Client: My nanobody is aimed at a YCII-related domain-containing protein.

Target: MEYMILIYADEARYEAMEEGQMASLMAEFAGYTQALEAAGVLRGGGELAPVGSATSVRVRNGKPVVTDGPFAETKEQLGGYYLLACANLDEALVWAGRCPVASLGTIEVRPVTA

Starting design: DVQLVESGGGSVQAGGSLRLSCAASGKTSGIFRMGWFRQAPGKEREGVAAGRVKSGKTYYADSVKGRFTVSLDNAENTVYLQMNSLKPEDTALYYCAASLGKLSGPLDPNGYNYWGQGTQVTVSS

How does it sit?

Consultant: All structures and outcomes here are computed, with no experimental measurement. Numbering runs sequentially along each chain.

In CDR1, K27 forms a salt bridge with target D68, and S29 hydrogen-bonds to the backbone of target G52. Binder R33 and R52 pair with the target's E19. In CDR3, L100 rests on target A49, K102 on target Y14, and L103 on target L25, F29 and E47.

Client: What does L100->F/K102->F do?

Consultant: It is predicted to bind more weakly, so we keep the starting design. Both swaps put rings into CDR3, but without a reliable pose I cannot separate their effects.

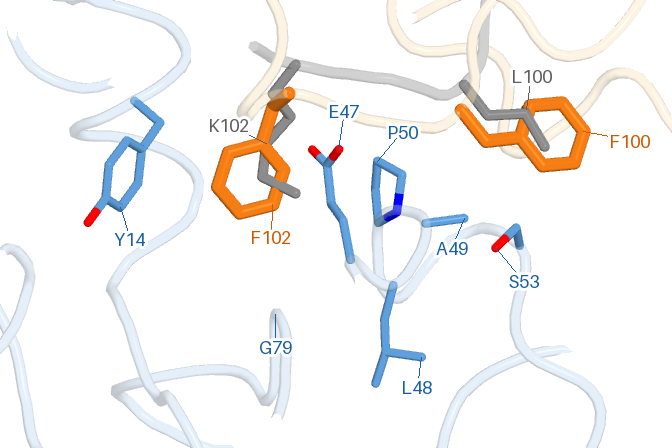
L100->F/K102->F near target Y14, E47 and A49, with old side chains gray, new ones orange and target residues blue. In every panel, a dashed line is a polar contact in that particular model; the discussion ignores those that don't recur across predictions.

Client: And G30->R/L100->M?

Consultant: Predicted binding is weaker, again with no dependable pose. G30 lies just beside target P50, G52 and S53, where arginine may lack room, though the methionine could also be responsible.

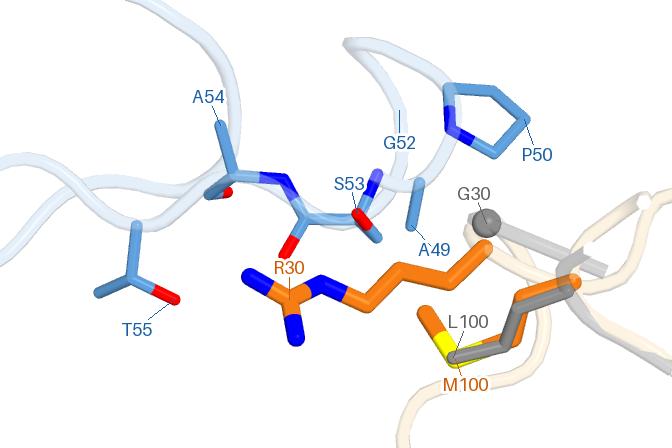
G30->R/L100->M laid onto the earlier pose, near target A49, P50, G52 and S53.

Client: What about S29->T/K102->F/G105->L?

Consultant: This mutant is predicted to bind more tightly and becomes the working design. T29 keeps the hydrogen bond to target G52. F102 gives up the lysine's hydrogen bonds but lies against target E11, Y14 and P50. L105 reaches target M26, whereas glycine only grazed target E19. Added nonpolar contact plausibly helps, although no single swap can take the credit.

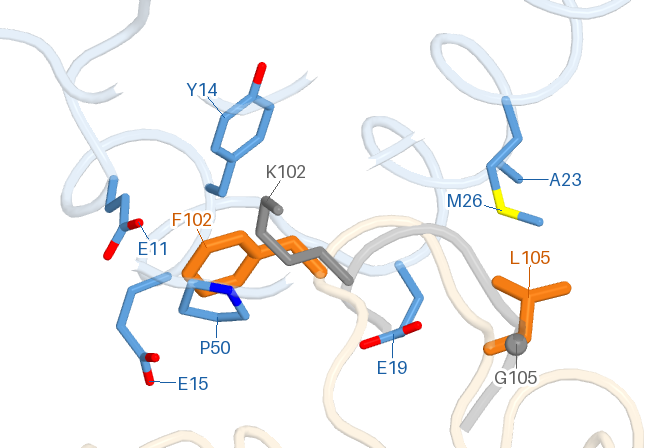
K102->F and G105->L with target E11, Y14, M26 and P50.

Client: And L100->F alone, on that design?

Consultant: Much weaker binding is predicted, so L100 stays. Leucine sits against target A49, and the larger ring may fit poorly in this version of the loop, but the pose is too uncertain to tell.

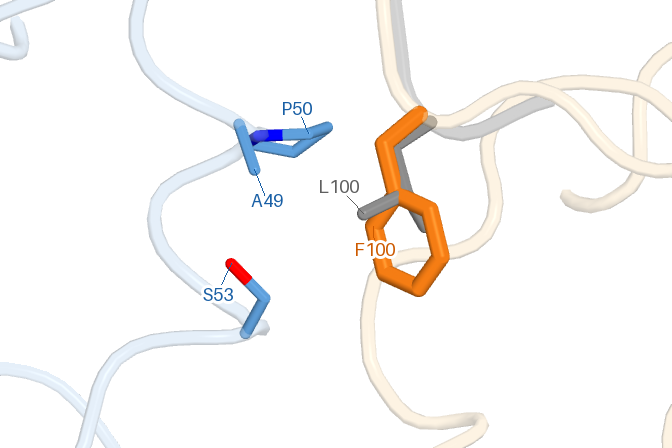
L100->F beside target A49, P50 and S53.

Client: How does P106->A fare?

Consultant: It is predicted to bind more tightly, and we carry it forward. Proline leans on target E19, while alanine makes a backbone hydrogen bond to it, perhaps using the amide hydrogen that proline lacks. L105 also gains target M22, and F102's backbone bonds to target E47. These gains apparently outweigh losing the R52 salt bridge and Y59 hydrogen bond to target E19.

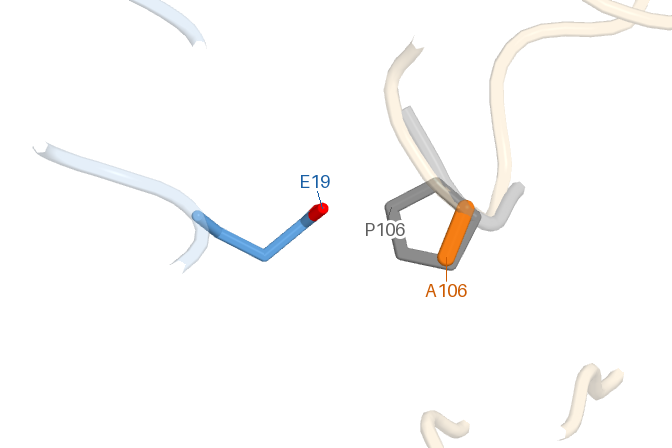
P106->A beside target E19.

Client: What happens with S55->N/F102->D?

Consultant: The prediction is far weaker binding, with no trustworthy pose. S55 only brushes target E15, whereas F102 covers target E11, Y14, E15 and P50. Trading that ring for a negative charge among glutamates is the likelier problem.

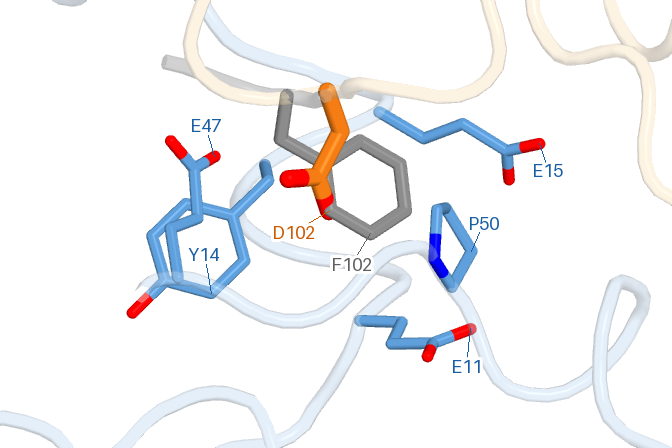
F102->D among target E11, Y14, E15, E47 and P50.

Client: And R52->S/L103->I?

Consultant: That too is predicted to bind much more weakly, and its placement is uncertain. Serine is probably too short for R52's hydrogen bonds to the backbone of target E15 and M17. Isoleucine branches closer to the backbone than leucine and may sit badly against target L25 and F29. Either could matter.

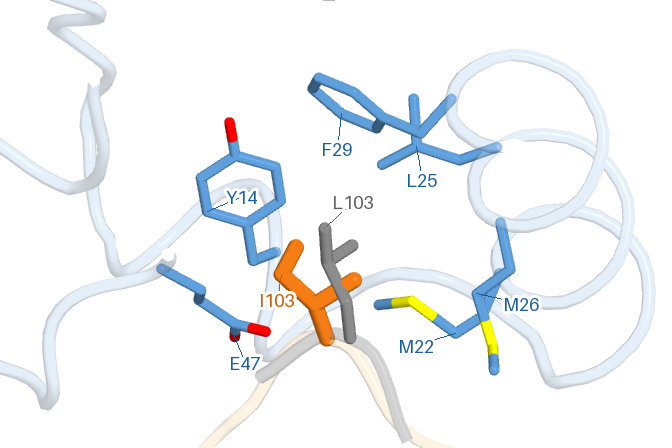
L103->I near target M22, L25, F29 and E47.

Client: What about L105->M?

Consultant: Predicted binding is essentially unchanged, so leucine stays. Methionine keeps contact with target E19, A23 and M26 but loses M22. This helical surface seems to accept either aliphatic chain.

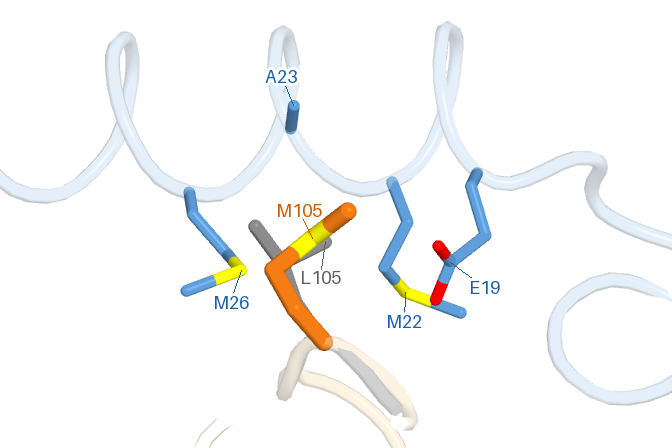
L105->M against target E19, M22, A23 and M26.

Client: And S104->G/L105->Y?

Consultant: This pair is predicted to bind far more weakly. Position 104 makes little contact either way. Y105 touches target E19 and A23 but loses both M22 and M26, and L103's backbone bond to target E47 disappears. New contacts elsewhere do not appear to compensate. The ring may suit the methionines poorly, or glycine may loosen the loop.

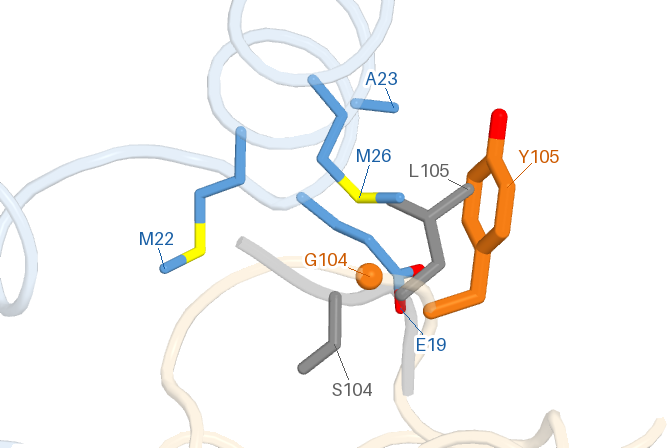
S104->G/L105->Y near target E19, M22, A23 and M26.

Client: What does G30->P/F102->W/L103->D do?

Consultant: Binding is expected to be much weaker, and no credible pose emerges. Aspartate would put a negative charge by the target's nonpolar L25 and F29 and acidic E47. Proline also restricts CDR1 and tryptophan adds bulk, so the cause remains open.

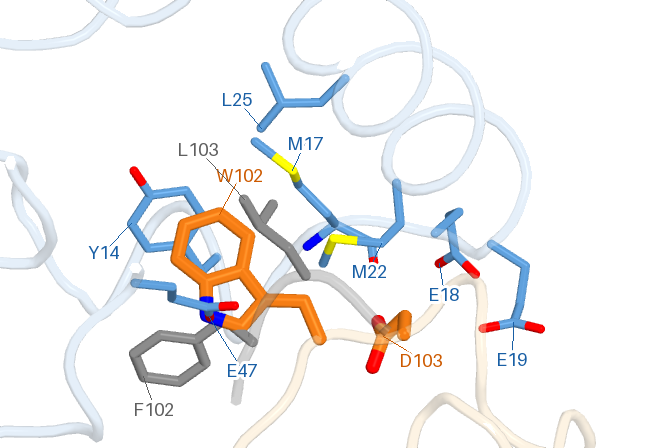
F102->W and L103->D laid onto the earlier pose, near target Y14, M22, L25 and E47.

Client: How about T29->S/F32->Y?

Consultant: It is predicted to bind about as well, leaving the working design as it is. Serine's hydroxyl may serve like threonine's, as the hydrogen bond to target G52 survives. Y32 only skims target Y14 and E15, and K54 also loses contact with that glutamate, suggesting these contacts contribute little.

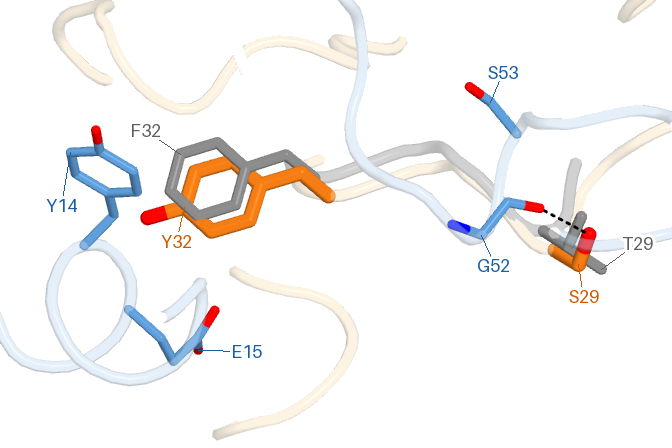
T29->S/F32->Y with target Y14, E15, G52 and S53.

Client: And L103->S?

Consultant: That one swap is predicted to weaken binding greatly, leaving no reliable pose. A small polar side chain presumably cannot cover target L25 and F29 as leucine does. With nothing else changed, this is the clearest evidence that L103 anchors the interface.

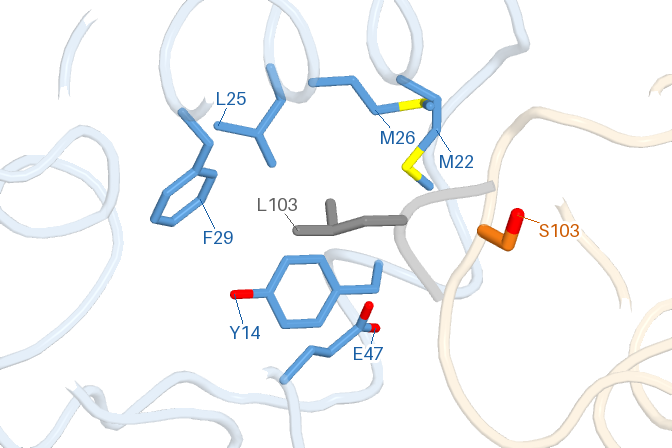
L103->S laid onto the earlier pose, near target L25, F29 and E47.

Client: What about G30->S/L105->K/A106->Y?

Consultant: The mutant is predicted to bind far more weakly and cannot be placed with confidence. Lysine brings charge to the target's M22 and M26 patch, tyrosine might crowd target E19, and serine removes glycine's flexibility in CDR1. I cannot apportion the loss.

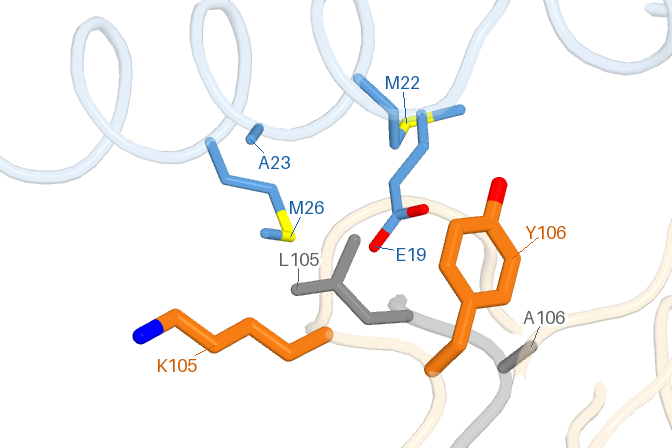
L105->K and A106->Y near target E19, M22, A23 and M26.

Client: And L100->F/G101->R?

Consultant: Far tighter binding is predicted, making this the working design. Where glycine scarcely met target E47, R101 forms a salt bridge. F100 extends beyond target A49 to P50 and S53, and L103 gains target M22, although T29 and F102 each lose a hydrogen bond.

L100->F fares badly in the earlier mutants, so arginine may hold the loop where the ring fits. However, those mutants also lack A106, and G101->R is not tested alone.

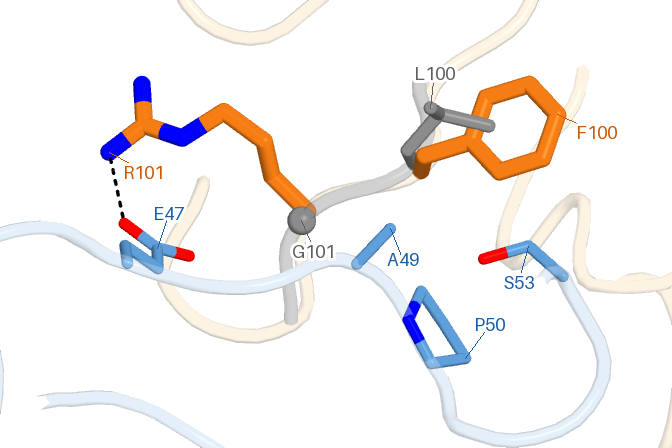
L100->F/G101->R with target E47, A49, P50 and S53.

Client: What happens with T29->A/R52->N/Y59->I?

Consultant: We keep the working design, because this is predicted to bind much more weakly. N52 loses arginine's hydrogen bonds to the backbone of target E15 and M17, A29 retains little contact with target G52, and I59 still meets target E19. The salt bridges from K27 to target D68 and R33 to target E19 also vanish, suggesting the disturbance spreads beyond the swaps.

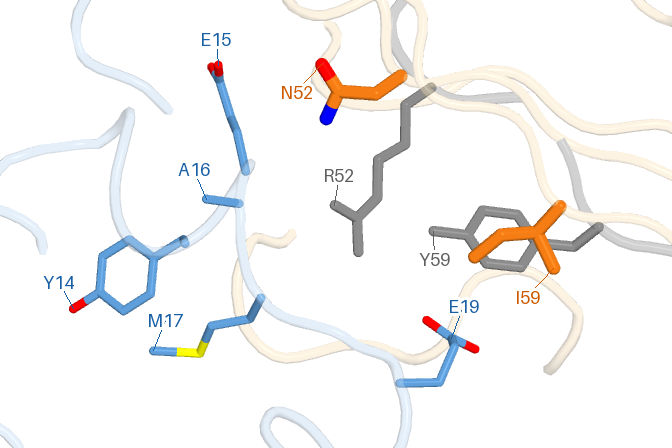
R52->N and Y59->I near target E15, M17 and E19.

Client: And F102->Y?

Consultant: There is no appreciable change in predicted binding, so phenylalanine stays. Tyrosine keeps the ring's contacts and adds a hydrogen bond to target E11 and contact with E15, while L103 loses target M22. These may offset each other, or the exposed hydrogen bond may be worth little.

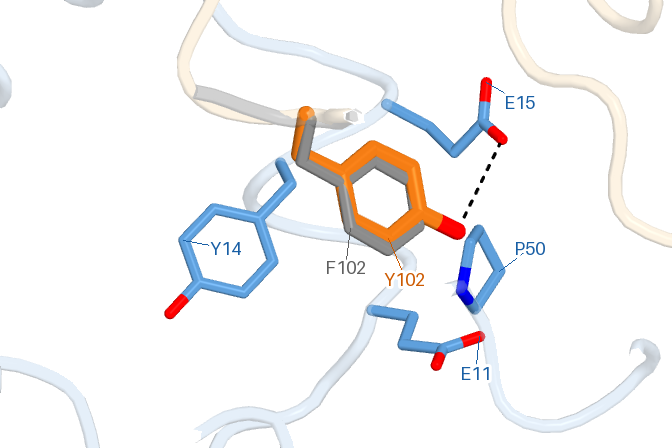
F102->Y with target E11, Y14, E15 and P50.

Client: Which design is best overall?

Consultant: The one carrying S29->T/L100->F/G101->R/K102->F/G105->L/P106->A. It has a confidently modelled interface and is predicted to bind far more tightly than the starting design.

Final design: DVQLVESGGGSVQAGGSLRLSCAASGKTTGIFRMGWFRQAPGKEREGVAAGRVKSGKTYYADSVKGRFTVSLDNAENTVYLQMNSLKPEDTALYYCAASFRFLSLALDPNGYNYWGQGTQVTVSS

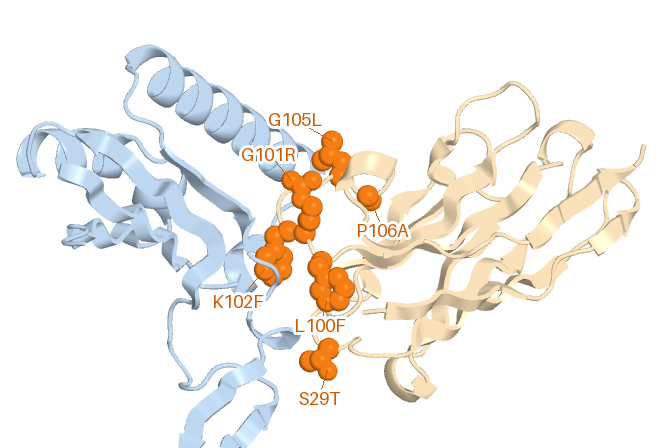
The final complex, target pale blue and binder pale orange, with side chains that differ from the start as orange spheres.

Client: So what does this target want from a binder?

Consultant: The predictions favor a largely nonpolar CDR3 supported by positive charges facing the target's acidic residues. That means leucine at 103 against target L25 and F29, leucine or methionine at 105 against target M26, and phenylalanine or tyrosine at 102 against target Y14 and P50. Alanine at 106 allows a backbone bond to target E19. Phenylalanine at 100 is favored only in the design that also has R101 paired with target E47.

Outside CDR3, the best model retains K27 against target D68, R33 against target E19, and R52 against the backbone of target E15 and M17. Serine or threonine appears to serve at binder position 29.

The clearest things to avoid are serine at 103 and phenylalanine at 100 by itself. Aspartate at 102 or 103, lysine or tyrosine at 105, shortening R52 and replacing G30 also look unfavorable, though that evidence comes only from combined swaps.